Q: The target is thioredoxin, a small redox protein, and the binder is a nanobody.
Target sequence: MPKFLKNKDEFDTALSDAKAAKKWVVIDFTASWCGPCKMIAPKFEEMEKQFTNVAFYKIDVDDNDEVAEAQGISAMPTFKFFYDGVEEKSKTMKGANEAKLRSTLEEISK
Starting nanobody, numbered sequentially rather than by an antibody scheme: QVQLVESGGGLVQAGGSLRLSCAASGLSFGILFMGWFRQAPGKEREFVAAILSRGRTFYADSVKGRFTISRDNSKNTQYLQMNSLKPEDTAVYYCAARDVQNRNRDIEYFYWGQGTQVTVSS

The predicted pose of the binder on its target:
Amino acid sequence: MPKFLKNKDEFDTALSDAKAAKKWVVIDFTASWCGPCKMIAPKFEEMEKQFTNVAFYKIDVDDNDEVAEAQGISAMPTFKFFYDGVEEKSKTMKGANEAKLRSTLEEISK
Amino acid sequence: QVQLVESGGGLVQAGGSLRLSCAASGLSFGILFMGWFRQAPGKEREFVAAILSRGRTFYADSVKGRFTISRDNSKNTQYLQMNSLKPEDTAVYYCAARDVQNRNRDIEYFYWGQGTQVTVSS
């Protein structure tokens, strides 16, 4: 199960750890009150088990509003991708589209 | 003891407006979420709007552009301005809040108000 990053320190550490390991990071920005977020959550967990060369995290926008605001989260779910400590904005995905999320993960896992 | 008290519900003609208020008392911890859910007869409770600790707002697609959530931090009170009301908006509206004690918990662990009826006639 992907770890929830609770604050900015955990967010920064997650990116730093992945950078040292030369791994992509995918972050699911979610909320317990978001229906589409709940529907895709099991698939995100499945993908973590499948794409073991990618670091998977979650951020609850209520619990970690500072990072969610800094990241410009305006819709949920939002999936953001990072490599080498830097956001890859062209891969940001808004909405609960499992096929698109899986396709992006396949692309970065090559 | 945390208590949430809704007010401002009532009967209104389609196209009309209502303003709901939710006053919170007994809050001893930082608030992460304040918001509204609604439940029509025979349906599941659904999310309507939220205002988070830093003032960012979120809305269900069905109410975007018509409803506005706001907050008076000095009174721990939130407001839902409902414009261009439709018969489909008829429901019991529930105020909800979440504090720092309930991080990573589902909505059943939120504080909930008693609900206020909104009825929109055609």
What is the site like?

A: It combines the target's aromatic Trp33 with an acidic stretch running from Asp60, Asp62 and Asp63 to the helical Asp65, Glu66 and Glu69. The starting nanobody surrounds the tryptophan with hydrophobic side chains and meets the acids with arginines. Every structure here, and every gain, loss or tie, is computed rather than measured.

Q: What does R54Y/R98N do in the first round?

A: The binder's Arg54, in CDR2, touches target Asp65 and Glu66 and pairs with Glu69, while Arg98, in CDR3, forms salt bridges with target Asp60, Asp62 and Asp63. The modelled interface deteriorates sharply, and no reliable pose emerges. Losing positive charge opposite so many carboxylates is a plausible cause.

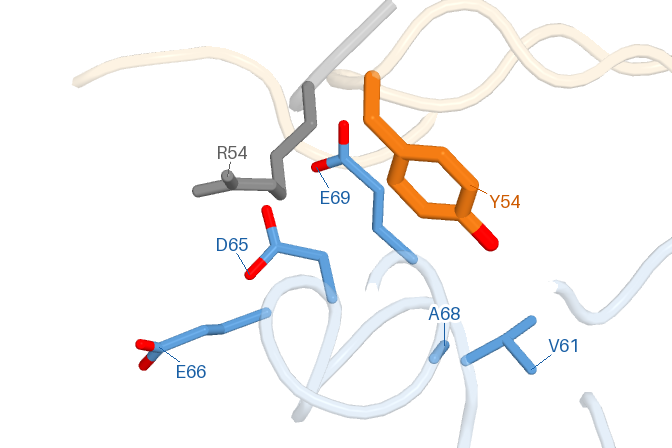
R54Y is shown near target Asp65, Glu66 and Glu69, with the old side chain gray, the new one orange and target residues blue. The close-ups each come from a single predicted structure, whose polar contacts are dashed; the discussion ignores those that don't recur across predictions.

Q: How about F33Q/N104R?

A: The binder's Phe33, in CDR1, rests against target Trp33 and Asp62, and Asp63 of the target has a hydrogen bond with the backbone of binder Asn104. The variant is predicted to bind much worse and cannot be placed with confidence. Glutamine may be a poor substitute for an aromatic ring, though either mutation could be responsible.

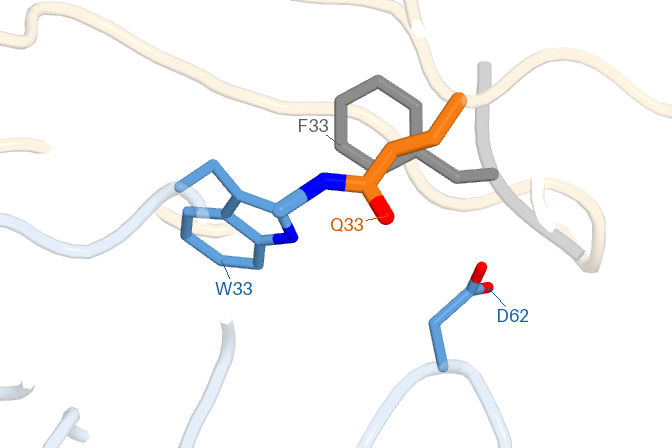
F33Q is shown with target Trp33 and Asp62.

Q: And F33I/R56G?

A: Besides Phe33, this changes the binder's Arg56, in CDR2, which pairs with target Asp65, touches Ala68 and Glu69, and hydrogen-bonds to the Ile73 backbone. The calculation strongly disfavors it, leaving the pose uncertain. Isoleucine lacks a flat face and glycine has no side chain, so packing may suffer in both places.

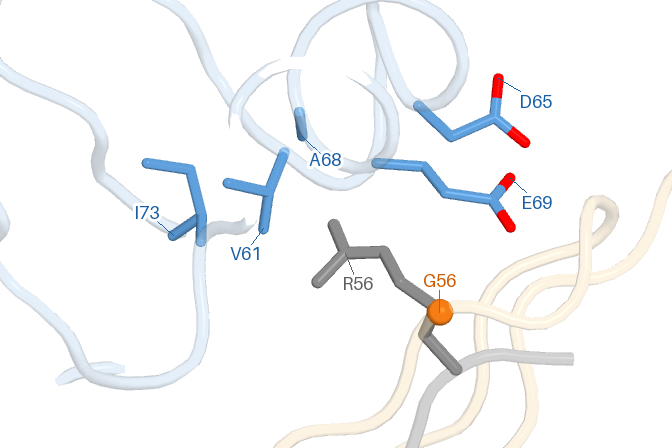
R56G is shown near target Asp65, Ala68, Glu69 and Ile73.

Q: What happens with F33L/R54Y?

A: These replace the binder's ring beside target Trp33 and its arginine beside target Glu69. Predicted binding is far worse, with no dependable structure. Leucine keeps the hydrophobic character but not the shape, and tyrosine cannot form a salt bridge; the two effects are inseparable here.

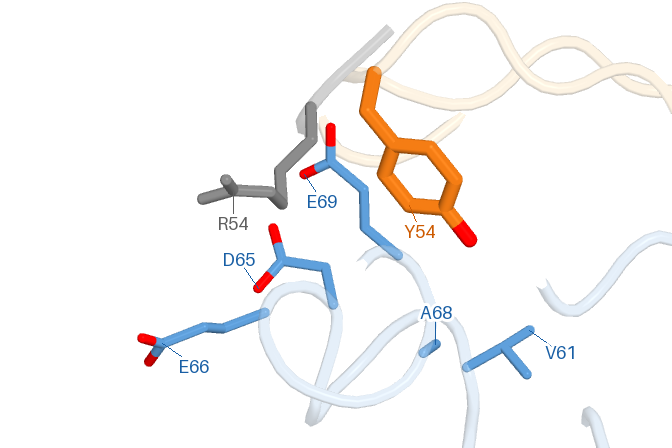
R54Y is shown against target Val61, Asp65, Glu66, Ala68 and Glu69.

Q: How does R54F/R98Y fare?

A: Aromatic rings replace the binder arginines that pair with target Glu69 and the Asp60, Asp62 and Asp63 cluster. The modelled interface deteriorates greatly, and the nanobody has no trustworthy placement. Bulk apparently does not make up for charge against this acidic surface.

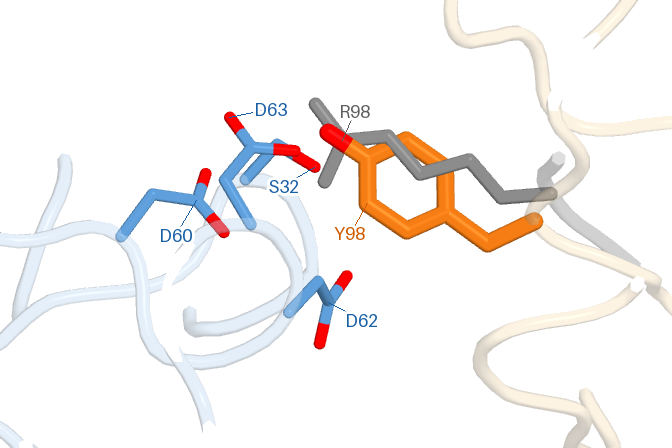
R98Y, laid onto the earlier design's pose, is shown near target Asp60, Asp62 and Asp63.

Q: What about F33D/F110I?

A: The binder's Phe33 and its CDR3 residue Phe110 both lie against target Trp33. This pair is heavily disfavored by the calculation, which finds no convincing pose. It probably strips aromatic cover from the tryptophan, and the new aspartate could also repel target Asp62.

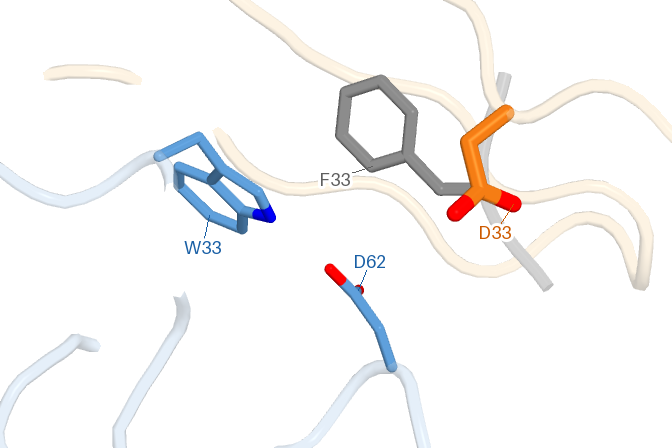
F33D is shown beside target Trp33 and Asp62.

Q: What does V100S do on its own?

A: The binder's Val100, in CDR3, has no persistent contact with the target. The modelled interface improves, and this becomes the working design. Ser100 makes no steady contact either, but binder Ala50 now touches target Trp33, and binder Arg105 reaches target Phe4 and Asp60. Meanwhile binder Arg103 and Asn104 lose hydrogen bonds to target Asp63. The smaller, polar residue may let the loop settle differently.

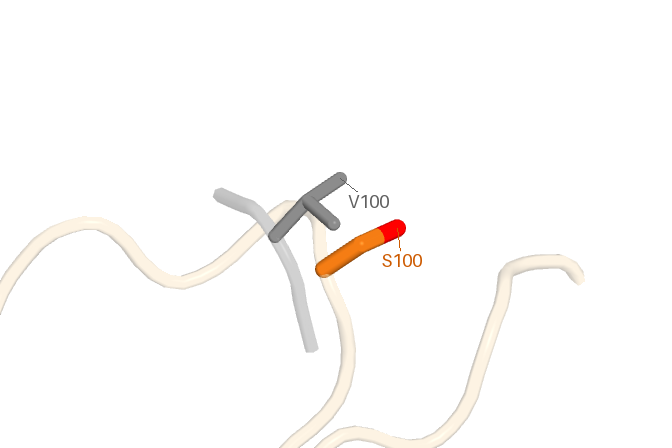
V100S is shown, with no target residue close enough to be drawn.

Q: With Ser100 in place, what comes of R56L/F110Y?

A: The binder's Arg56 engages target Asp65, Ala68, Glu69 and Ile73, and Phe110 touches target Trp33. Predicted binding is about the same, so neither mutation is kept. Leu56 retains the packing against Ala68 and Glu69 but loses the salt bridge and hydrogen bond. Tyr110 trades Trp33 for a hydrogen bond to target Asp62, while binder Ser53 gains one to target Asp65. Gains and losses may cancel.

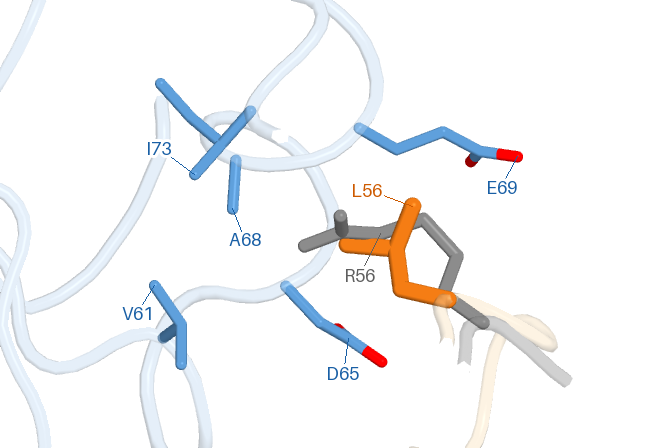
R56L is shown near target Asp65, Ala68, Glu69 and Ile73.

Q: And A50F?

A: The binder's Ala50, in CDR2, touches target Trp33 in the working design. With phenylalanine there, the nanobody is predicted to bind far worse, and its position becomes uncertain. A space that suits a methyl group probably cannot hold a ring as well as the tryptophan.

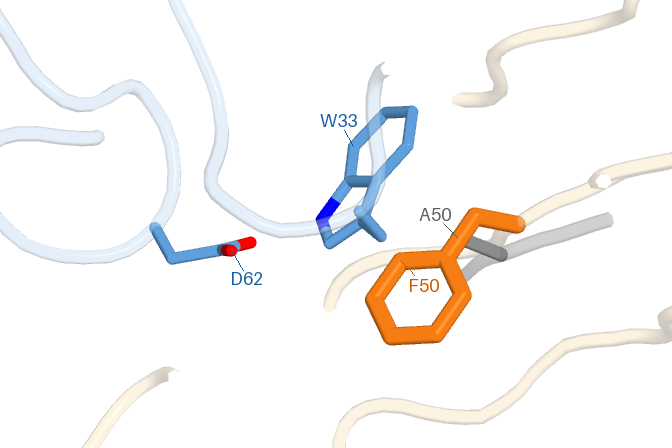
A50F is shown with target Trp33 and Asp62.

Q: What is the result of A50L/R54Y?

A: This changes the same binder alanine beside target Trp33, along with the arginine touching target Asp65, Glu66 and Glu69. The calculation disfavors it by a wide margin and yields no reliable complex. Crowding at position 50 would fit the previous round, but the lost charge could contribute too.

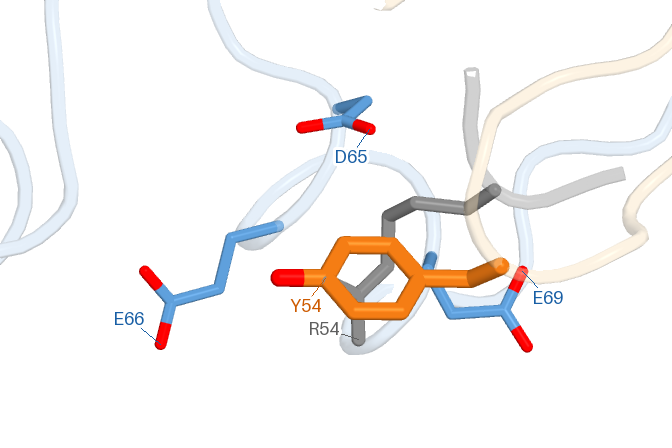
R54Y is shown near target Asp65, Glu66 and Glu69.

Q: How does G30D/S53G turn out?

A: The binder's Gly30, in CDR1, has no steady contact, and Ser53, in CDR2, only grazes target Asp65. The variant is predicted to bind better and becomes the working design. Neither new residue holds a contact. Binder Arg54 exchanges its backbone hydrogen bond to target Asp65 for a salt bridge, and Ala50 no longer touches target Trp33. Glycine might let CDR2 adjust, but neither mutation can be credited alone.

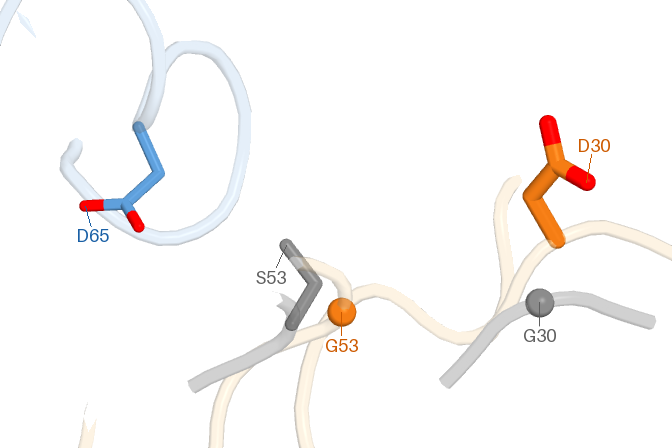
S53G and G30D are shown, with target Asp65.

Q: From there, what does F33W do?

A: The binder's Phe33 still sits against target Trp33 and Asp62. The modelled interface deteriorates markedly. The larger ring touches the same residues, while binder Leu32 loses contact with target Asp62 and Arg98 gains a salt bridge to it. These contacts hardly explain so large a drop, although the position may need a close fit of size and shape.

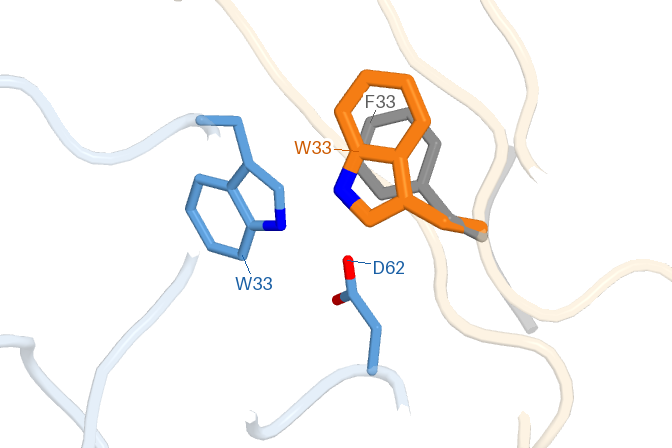
F33W is shown against target Trp33 and Asp62.

Q: What about R54K/F58L?

A: The binder's Arg54 now pairs with target Asp65 and Glu69, and Phe58, in CDR2, lies against target Trp33, Ser74 and Met76. Binding is predicted to be much worse, with no confident placement. Lysine preserves the charge, so the cause may be the loss of arginine's broad, branched tip, of the aromatic ring, or of both.

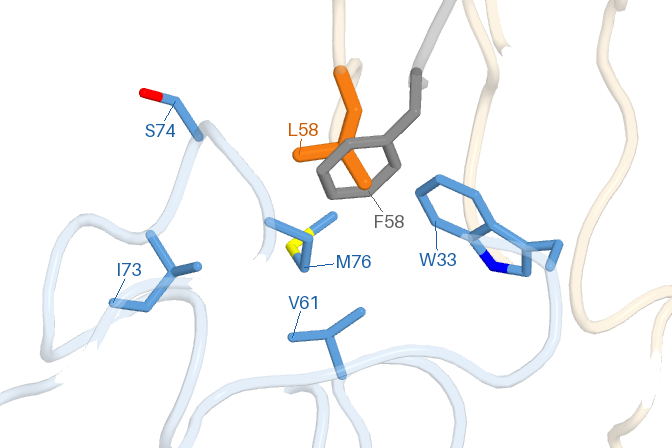
F58L is shown near target Trp33, Ser74 and Met76.

Q: And R54H/R105I?

A: Along with Arg54, this replaces the binder's Arg105, which touches target Phe4 and Asp60, pairs with Asp63 and has a backbone hydrogen bond with Ser32. The calculation strongly disfavors the change. His54 makes no lasting contact, and Ile105 touches only target Ser32. Binder Arg103 gains a salt bridge to target Asp63 as Arg98 loses one. Shorter, largely uncharged side chains seem unable to engage the acids.

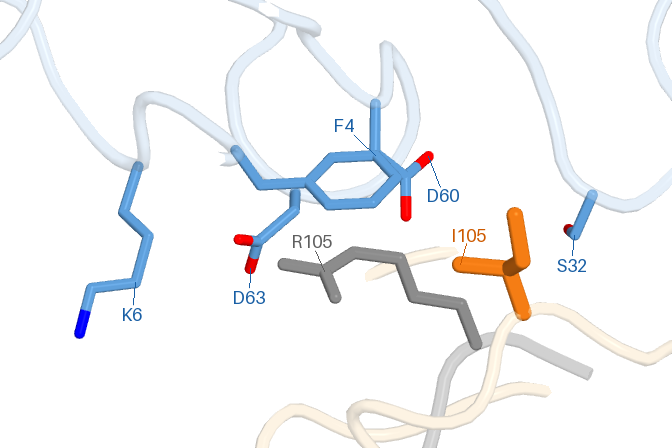
R105I is shown near target Phe4, Ser32, Asp60 and Asp63.

Q: What happens with R98L alone?

A: In the working design, the binder's Arg98 forms a salt bridge with target Asp63. The modelled interface deteriorates severely, and no dependable pose remains. This isolates a position where asparagine and tyrosine also appear in disfavored pairs, suggesting that the aspartate cluster needs a positive partner here.

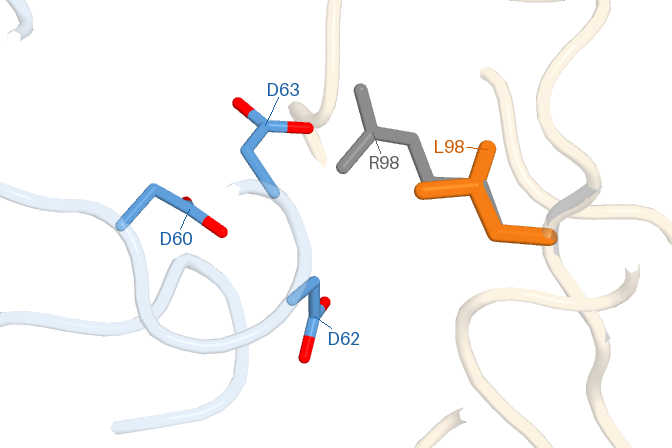
R98L, laid onto the earlier design's pose, is shown with target Asp60, Asp62 and Asp63.

Q: How does Y109S/F110Y fare?

A: The binder's Tyr109, in CDR3, has no steady contact, while Phe110 touches target Trp33. The calculation favors this pair, and it is carried forward. Ser109 stays clear of the target, and Tyr110 trades Trp33 for hydrogen bonds to target Ser32 and Asp62. Binder Arg98 gains a salt bridge to target Asp62 and Leu32 reaches Asp63, though Arg105 loses its bond to target Ser32. The hydroxyl plausibly suits this polar edge, but F110Y gives a tie alongside R56L and is never tested alone.

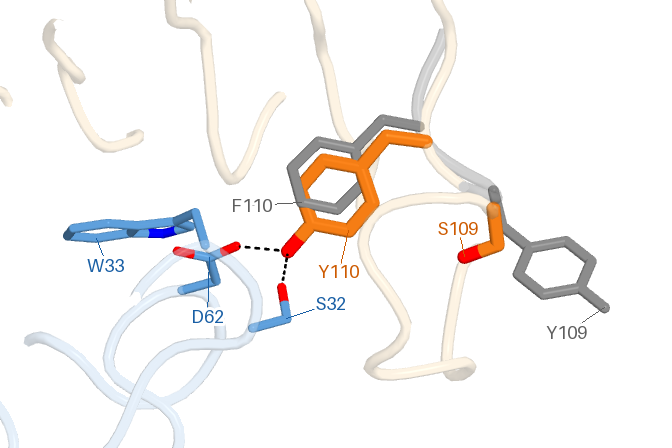
F110Y and Y109S are shown with target Ser32, Trp33 and Asp62.

Q: Which design is best overall?

A: The one carrying G30D/S53G/V100S/Y109S/F110Y. It has a confident modelled interface and is predicted to bind far better than the start.
Final sequence: QVQLVESGGGLVQAGGSLRLSCAASGLSFDILFMGWFRQAPGKEREFVAAILGRGRTFYADSVKGRFTISRDNSKNTQYLQMNSLKPEDTAVYYCAARDSQNRNRDIESYYWGQGTQVTVSS

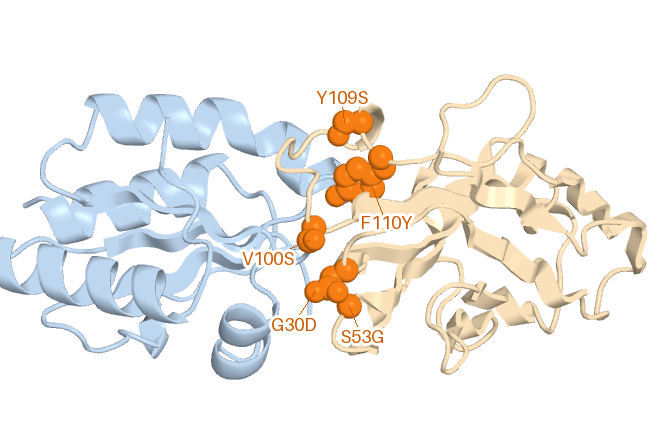
The whole final complex is shown with the target pale blue, the binder pale orange and side chains that differ from the start as orange spheres.

Q: What does this target want from a binder?

A: The predictions favor a snug hydrophobic surround for target Trp33, supplied by binder Phe33, Phe37, Phe47, Phe58 and Ile107. They also favor arginines facing the acids: binder Arg98 and Arg105 at target Asp60 to Asp63, and Arg54 and Arg56 along the helix. Arg98 has the clearest support, since the others change only in pairs, and leucine at 56 is tolerated alongside Tyr110.

The favored design also has a tyrosine at binder position 110 to hydrogen-bond with target Ser32 and Asp62, and small or polar loop residues at 30, 53, 100 and 109, which seem to act indirectly. The calculations argue against enlarging binder Ala50, replacing Phe33 even with tryptophan, or removing positive charge opposite the aspartate cluster.